# Mutating an antibody against a bacterial acyl carrier protein

The starting design is an antibody Fv that sits across a helical stretch and an adjoining acidic loop of a bacterial acyl carrier protein. All structures and binding effects here come from computational prediction, not laboratory measurement.

Target: MTDQDIRQAISEELERIAPDIDFGAVDPTSDLREELDIDSMDFLNFITALHQRLGIDIPELDYPKLTTLDGAAAYVAKTLGESAA

Starting design: VH: QVQLQESGPGLVKPSETLSLTCTVSGFSVSDSLLHWVRQAPGKGLEWLGVIPDDLIADYNTPFTSRLTISVDTSKNQFSLKLSSVTAADTAVYYCARPSYRKGDHWGQGTLVTVSS VL: EIVLTQSPDFQSVTPKEKVTITCRASQSVSKFLHWYQQKPDQSPKLLIKHTSESVSGIPSRFSGSGSGTDFTLTINSLEAEDAATYYCQQTNSTPLTFGQGTKLEIK

Computed backbone of the complex, before any changes:
Amino acid sequence: MTDQDIRQAISEELERIAPDIDFGAVDPTSDLREELDIDSMDFLNFITALHQRLGIDIPELDYPKLTTLDGAAAYVAKTLGESAA
Amino acid sequence: QVQLQESGPGLVKPSETLSLTCTVSGFSVSDSLLHWVRQAPGKGLEWLGVIPDDLIADYNTPFTSRLTISVDTSKNQFSLKLSSVTAADTAVYYCARPSYRKGDHWGQGTLVTVSS
Amino acid sequence: EIVLTQSPDFQSVTPKEKVTITCRASQSVSKFLHWYQQKPDQSPKLLIKHTSESVSGIPSRFSGSGSGTDFTLTINSLEAEDAATYYCQQTNSTPLTFGQGTKLEIK
Repeated sequence: MTDQDIRQAISEELERIAPDIDFGAVDPTSDLREELDIDSMDFLNFITALHQRLGIDIPELDYPKLTTLDGAAAYVAKTLGESAA
Repeated sequence: QVQLQESGPGLVKPSETLSLTCTVSGFSVSDSLLHWVRQAPGKGLEWLGVIPDDLIADYNTPFTSRLTISVDTSKNQFSLKLSSVTAADTAVYYCARPSYRKGDHWGQGTLVTVSS
Repeated sequence: EIVLTQSPDFQSVTPKEKVTITCRASQSVSKFLHWYQQKPDQSPKLLIKHTSESVSGIPSRFSGSGSGTDFTLTINSLEAEDAATYYCQQTNSTPLTFGQGTKLEIK
């Protein structure tokens, strides 16, 4: 998958959780929980959706790495064996 | 209509494994976060954990070594196993979908007594 | 772990009076604080979500306020049917935690 494909997948799953958010306006380095006004269960829903859609395992110790759009994209790319460079 | 119903034995002997099943209707277990919560007689509510599927679980810290929560998507069921039980594990056990965005649903609860 | 401390543990109240129950969190839970009512032999029932948001089917006499670490549930004109135990719950961080409960009885 390309970086654009990965970011699109991430945005689609976040949109299911927070459907009123304009993801073009979200700073990709900002904390998603604050930007999207979501709690720990909403975040767990996001992690689960990535697992189900992309077939990747996300250990609990790694959850902090997915708290931004950039972080989530980098994590997915690394876990799928792709380099976003 | 969304419904959750707990089932399992009402009596479990100390040191054995407590095993409960939550049967779910009105939605798929794979599409929602399902929780187990318990309440000892005369005490408050205690969150046990959540699992959206078999591969990702989050357990309350005291239970990480004894608790297994699992999903059976073919039966639309959600299960709890708590090993090495003692009298302190006597409680009413609830399965729940406490969704603050889509609606709060709880089972009616099932009492499990741990006694010789 | 975020500890929620409710006050009071128990209160005997007269119908028609205003009742307040407080919940204090050991650290900020933002707005992710919810209130439940539990009557004897029943499952908990959600009353207020996200600090102050109403829940469909809940009487308007129930309201919530607060932010961060200090939260209040208010029952403006107590009814006899409101005799129950009330719990706050936070969903900001795992493990999810409940307050110890506040039992209301009718005089």

Numbering runs sequentially along each chain. The light chain covers the target's loop at Asp37 to Asp39, with light-chain Thr91 hydrogen-bonding to target Asp39 and Ser40. The heavy chain follows the target's helix from Met41 to Gln52. Each variant is made from, and compared with, the best design so far, the incumbent.

1. Light-chain Phe32 to Tyr adds a hydroxyl to a ring lying against target Asp37, Ile38 and Asp39. The variant is a poorer predicted binder. Tyrosine hydrogen-bonds to the target backbone, but some heavy-chain contacts with target Met41, Leu44 and Gln52 disappear, suggesting a costly shift in fit.

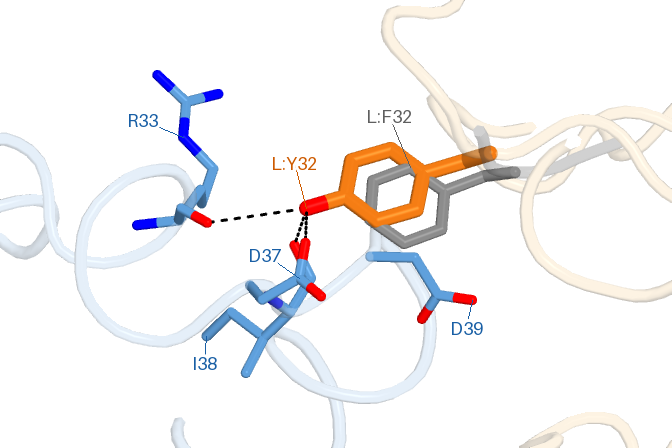
Light-chain Phe32 to Tyr beside target Arg33 and Asp37 to Asp39, with the old side chain gray, the new orange and the target blue. These views use one predicted model apiece and draw its polar contacts as dashes; the text follows the consensus of the predictions, so the two can differ.

2. Heavy-chain Pro52 to Met, Leu55 to Thr and Arg101 to Tyr replace residues touching target Thr48, His51 and the Asp37/Asp42 pair, respectively. The combination is computed to be unfavorable. Methionine keeps its contact, but the other two only graze the target. Losing the salt bridge to target Asp42 may contribute.

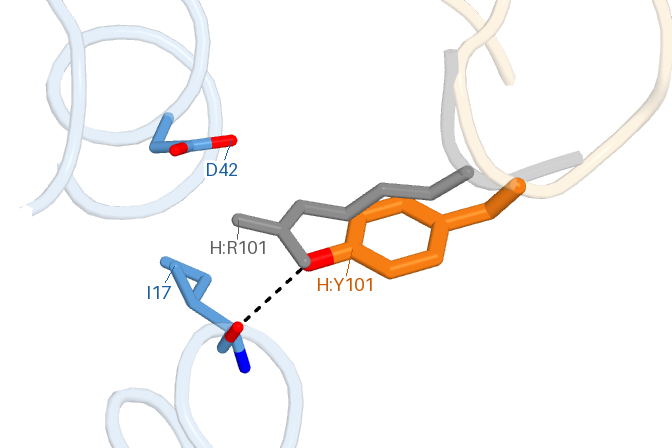
Heavy-chain Arg101 to Tyr near target Ile17 and Asp42, with the old binder overlaid on the new pose.

3. Light-chain Ser30 to Arg and Ser93 to Asp change one serine without a stable contact and another brushing target Ser40. This is a better predicted binder and becomes the incumbent. Arginine forms a salt bridge with target Asp37 and hydrogen-bonds to the backbone of target Arg33 and Ile38. Aspartate remains peripheral, so charge pairing at the loop is the likelier explanation, though the mutations came together.

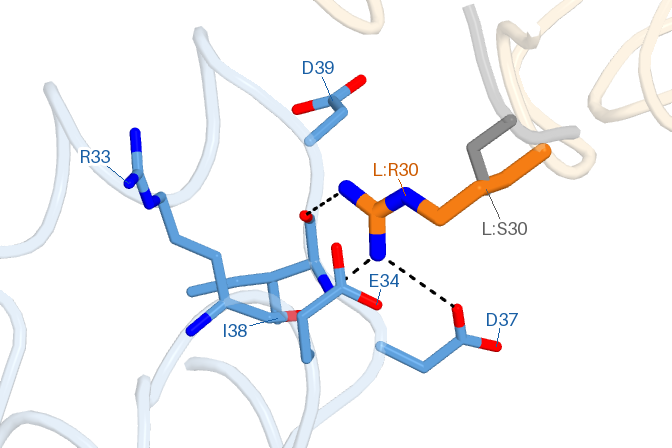
Light-chain Ser30 to Arg beside target Arg33, Asp37 and Ile38.

4. Heavy-chain Ser30 to Val and Leu33 to Tyr accompany light-chain Phe32 to Trp. The serine's backbone bonds to target Gln52, leucine rests on target Met41, Leu44 and Asn45, and phenylalanine covers the loop. Predicted binding is far poorer. Those contacts persist, and tyrosine adds a hydrogen bond to target Asn45, so the contacts leave the drop unexplained.

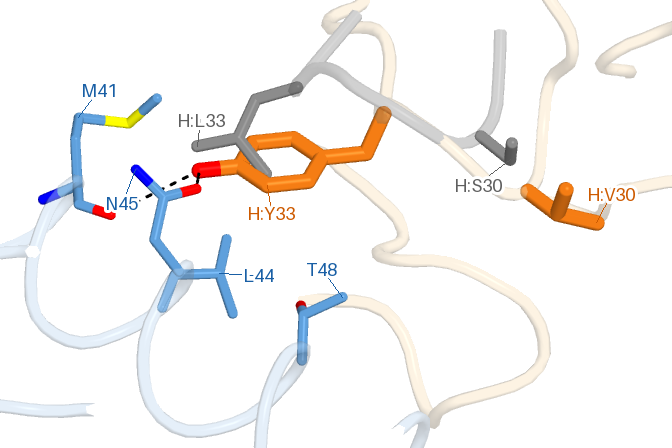
Heavy-chain Leu33 to Tyr and Ser30 to Val, with target Met41, Leu44 and Asn45.

5. Light-chain Arg30 to Leu replaces the side chain bonded to target Arg33, Asp37 and Ile38. The mutation is computed to be strongly unfavorable. Leucine merely brushes target Glu34, supporting the idea that this acidic patch rewards positive charge and hydrogen-bond donors.

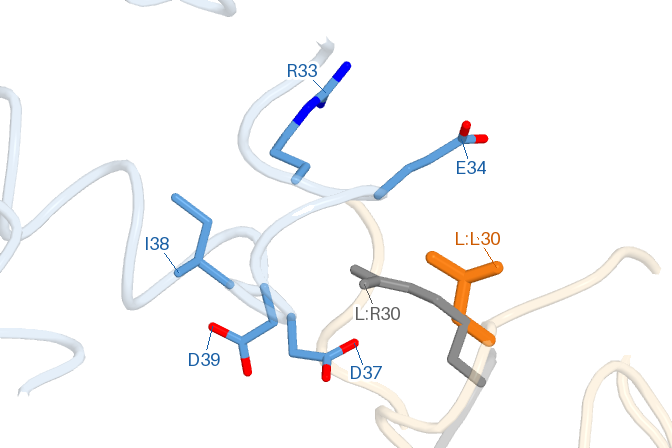
Light-chain Arg30 to Leu near target Glu34 and Asp37.

6. Heavy-chain Pro52 to Asp alters a residue now resting on target Leu44 and Thr48. A poorer predicted binder results. Aspartate hydrogen-bonds to the threonine but leaves the leucine. That bond probably cannot repay stripping water from a charged group.

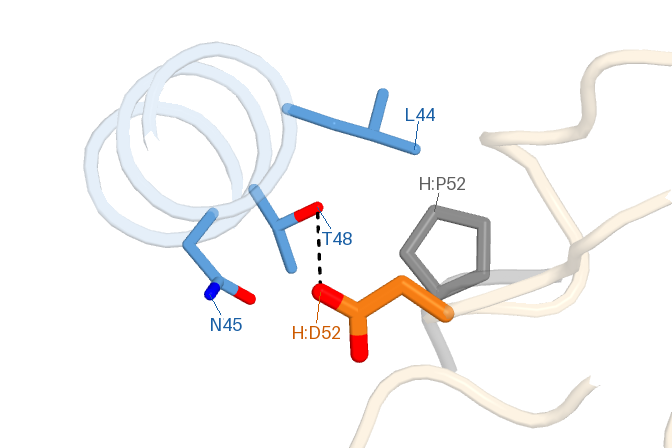
Heavy-chain Pro52 to Asp beside target Leu44 and Thr48.

7. Light-chain Phe32 to Ile and Leu96 to His change the ring on the target's loop and a contact with target Met41. The pair is computed to be highly unfavorable. No reliable pose emerges, so disrupted packing is only a guess.

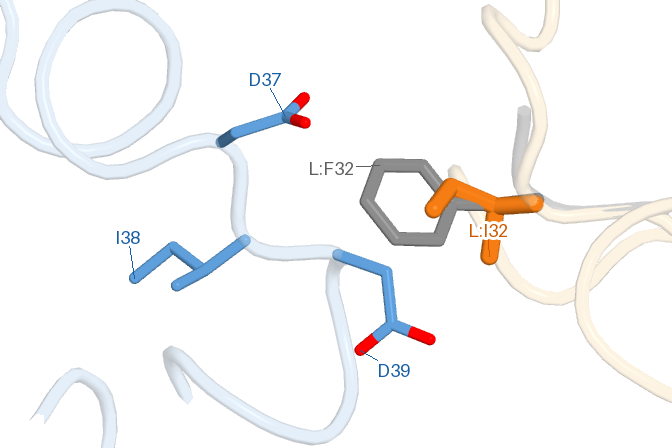
Light-chain Phe32 to Ile, overlaid on the earlier pose beside target Asp37 to Asp39.

8. Heavy-chain Leu55 to Phe and light-chain Asn92 to Gln replace a contact with target His51 and a faint one with target Asp39 and Ser40. Predicted binding is essentially unchanged, and the incumbent stays. Phenylalanine still meets the histidine, while glutamine bonds backbone to backbone with target Ser40, which needs no particular side chain.

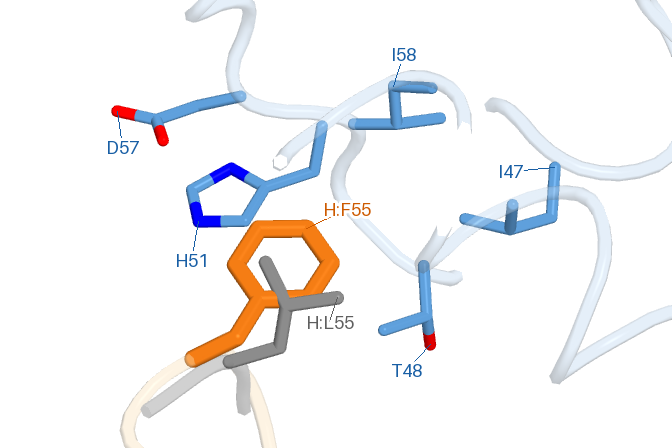
Heavy-chain Leu55 to Phe near target Ile47 and His51.

9. Heavy-chain Pro52 to Ala trims the residue against target Leu44 and Thr48. Computed to be favorable, it joins the incumbent. Alanine keeps the threonine contact, and heavy-chain Ile56 gains packing against target Ile47 and Thr48. A small, uncharged residue without proline's ring may let the antibody loop settle better.

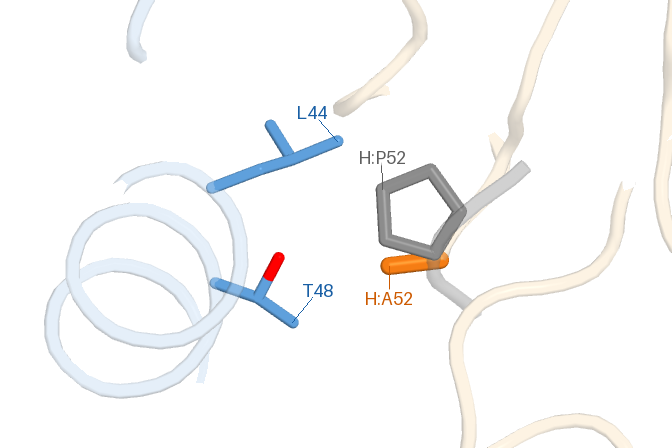
Heavy-chain Pro52 to Ala beside target Leu44 and Thr48.

10. Heavy-chain His35 to Asn, Val50 to Pro and Tyr59 to Phe come together. Histidine and valine touch target Met41, valine also meets target Leu44, and tyrosine has no consistent partner. The variant is a poorer predicted binder. Phenylalanine reaches target Leu44, but the other two largely let go, plausibly leaving target Met41 less well enclosed.

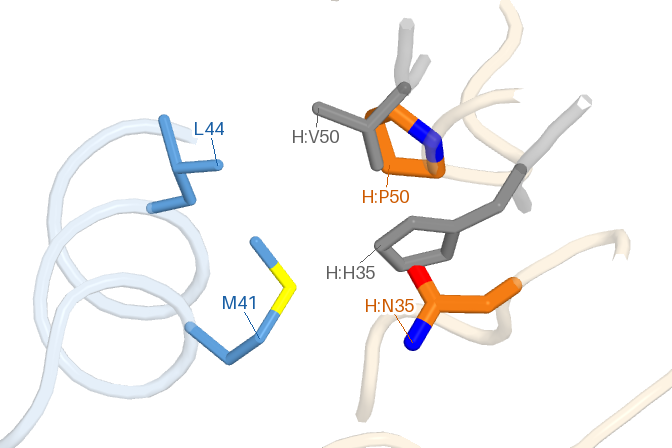
Heavy-chain Val50 to Pro and His35 to Asn, with target Met41 and Leu44.

11. Heavy-chain Leu55 to His changes a partner of target His51. The mutation is computed to be roughly neutral and is not kept. The contact disappears, suggesting it contributes little.

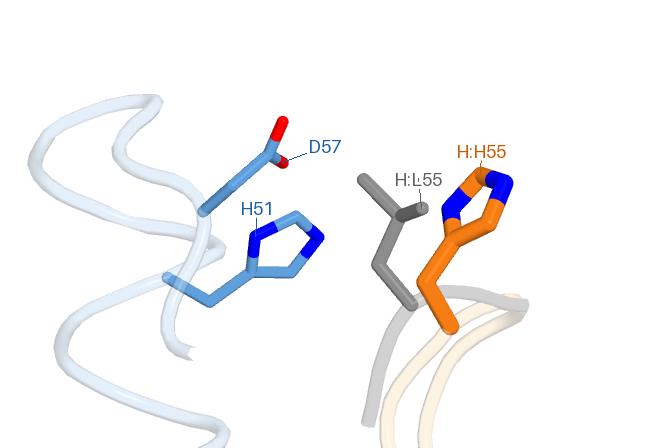
Heavy-chain Leu55 to His near target His51 and Asp57.

12. Heavy-chain Asp54 to Thr changes a residue without lasting contacts, and light-chain Thr94 to Met one grazing target Ser40 and Met41. Predicted binding holds level, so neither is kept. The new threonine stays unengaged, and methionine's packing against target Ser40 apparently adds little here.

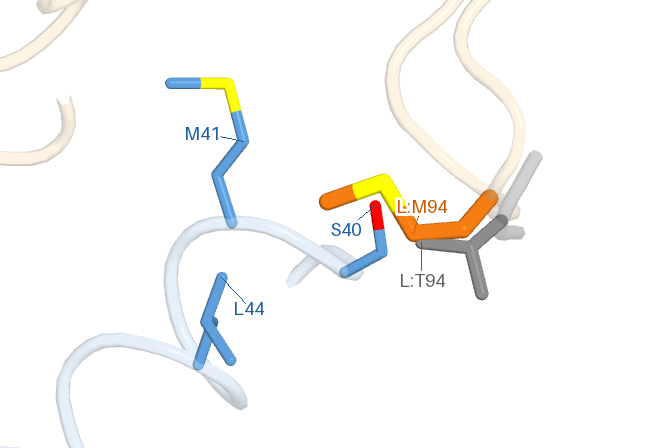
Light-chain Thr94 to Met beside target Ser40, Met41 and Leu44.

13. Heavy-chain Asp53 to Tyr and light-chain Asp93 to Asn replace a hydrogen-bond partner of target His51 and a residue skimming target Ser40. This is a much poorer predicted binder. Tyrosine lies against target Gln52 instead, and heavy-chain Ile56 loses target Thr48 and His51. Asparagine remains peripheral, making the bulky ring the likelier cause.

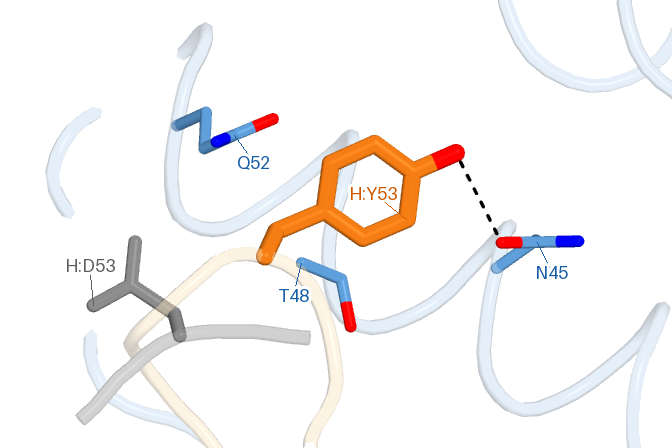
Heavy-chain Asp53 to Tyr near target Thr48 and Gln52, with the old binder overlaid on the new pose.

14. Light-chain Lys31 to Gln and Leu96 to Arg alter a salt bridge to target Asp37 and packing against target Met41. Together they are computed to be very unfavorable. The complex cannot be placed with confidence. Removing charge from the acidic patch or adding it beside methionine could each be responsible.

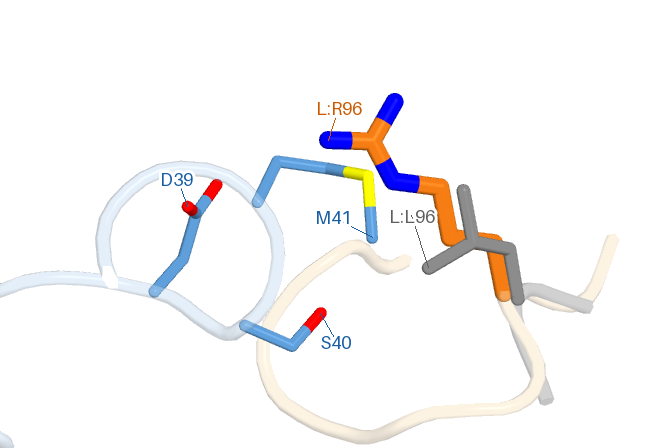
Light-chain Leu96 to Arg, overlaid on the earlier pose beside target Asp39 to Met41.

15. Heavy-chain Asp58 to Leu and Arg101 to Asp accompany light-chain Thr94 to Met. The old aspartate sits near like-charged target Glu60, arginine pairs with target Asp42, and threonine grazes target Ser40 and Met41. The result is a better predicted binder, and all three carry forward. Leucine packs against target Leu44, Glu60 and Tyr63, and methionine against target Ser40 and Met41. Relieved repulsion and added packing probably outweigh the lost salt bridge, though no mutation is isolated.

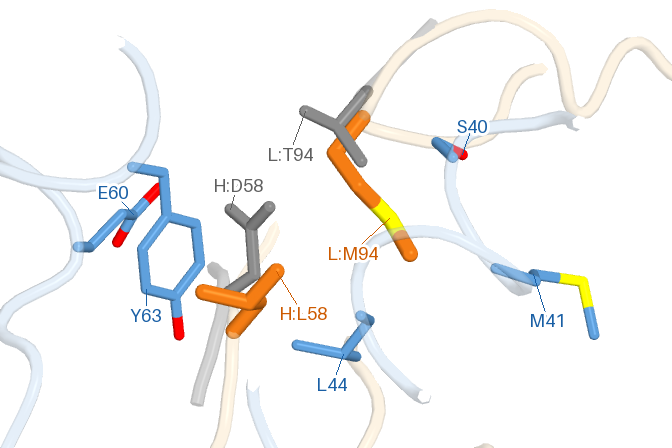
Heavy-chain Asp58 to Leu and light-chain Thr94 to Met, with target Met41, Leu44, Glu60 and Tyr63.

16. Light-chain Asp93 to Thr and Leu96 to Ser change residues that now only skim target Ser40 and, for leucine, target Met41. Predicted binding is poorer. Both replacements remain marginal, while light-chain Thr91 and Met94 lose packing against target Asp39 and Ser40, respectively. The old residues may support their neighbors.

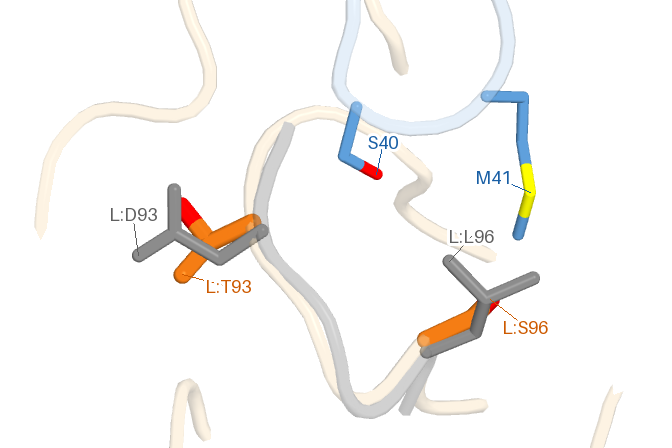
Light-chain Leu96 to Ser and Asp93 to Thr near target Ser40 and Met41.

17. Light-chain Arg30 to Ser and Met94 to Glu replace the residue bridging target Glu34 and Asp37 and one covering target Ser40 and Met41. The pair is computed to be unfavorable. Serine only brushes target Asp37, and glutamate retains just target Ser40. Lost charge pairing and lost nonpolar contact may both matter.

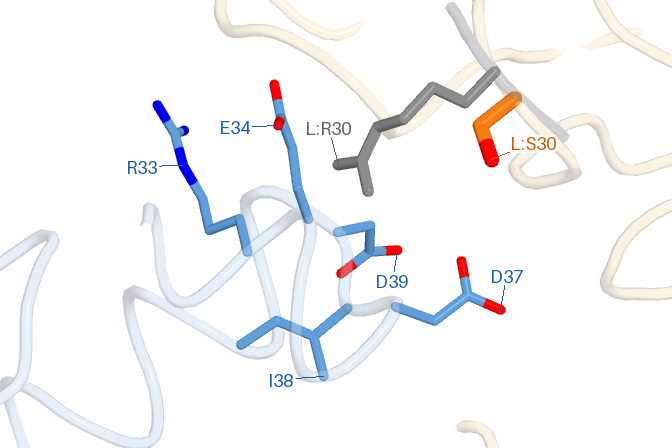
Light-chain Arg30 to Ser beside target Glu34 and Asp37.

The best design is variant 15, a far better predicted binder than the start, with a confidently modelled interface. It carries heavy-chain Ala52, Leu58 and Asp101, and light-chain Arg30, Asp93 and Met94.

Final design: VH: QVQLQESGPGLVKPSETLSLTCTVSGFSVSDSLLHWVRQAPGKGLEWLGVIADDLIALYNTPFTSRLTISVDTSKNQFSLKLSSVTAADTAVYYCARPSYDKGDHWGQGTLVTVSS VL: EIVLTQSPDFQSVTPKEKVTITCRASQSVRKFLHWYQQKPDQSPKLLIKHTSESVSGIPSRFSGSGSGTDFTLTINSLEAEDAATYYCQQTNDMPLTFGQGTKLEIK

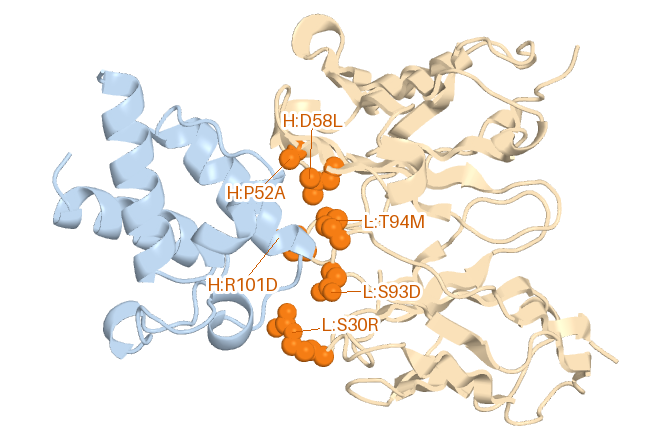
The final complex, with the target pale blue, the binder pale orange and side chains differing from the start as orange spheres.

At the target's acidic patch, the predictions favor positive charge, most clearly light-chain Arg30 and probably light-chain Lys31. Light-chain Phe32 supplies a plain aromatic ring, and light-chain Thr91 supplies hydrogen bonds. Around target Met41, Leu44 and Thr48, they favor mostly nonpolar side chains: a small alanine at heavy-chain 52 and, on evidence from combined mutations, leucines at heavy-chain 33 and 58 and light-chain 96, with methionine at light-chain 94. Heavy-chain Asp53 seems worth keeping for hydrogen bonding, while heavy-chain 55 tolerates some change.

The predictions argue against an acid at heavy-chain 52 or, less certainly, near target Glu60, against replacing light-chain Phe32, and tentatively against bulky rings at heavy-chain 33 and 53. An extra hydrogen bond is not enough by itself to improve predicted binding.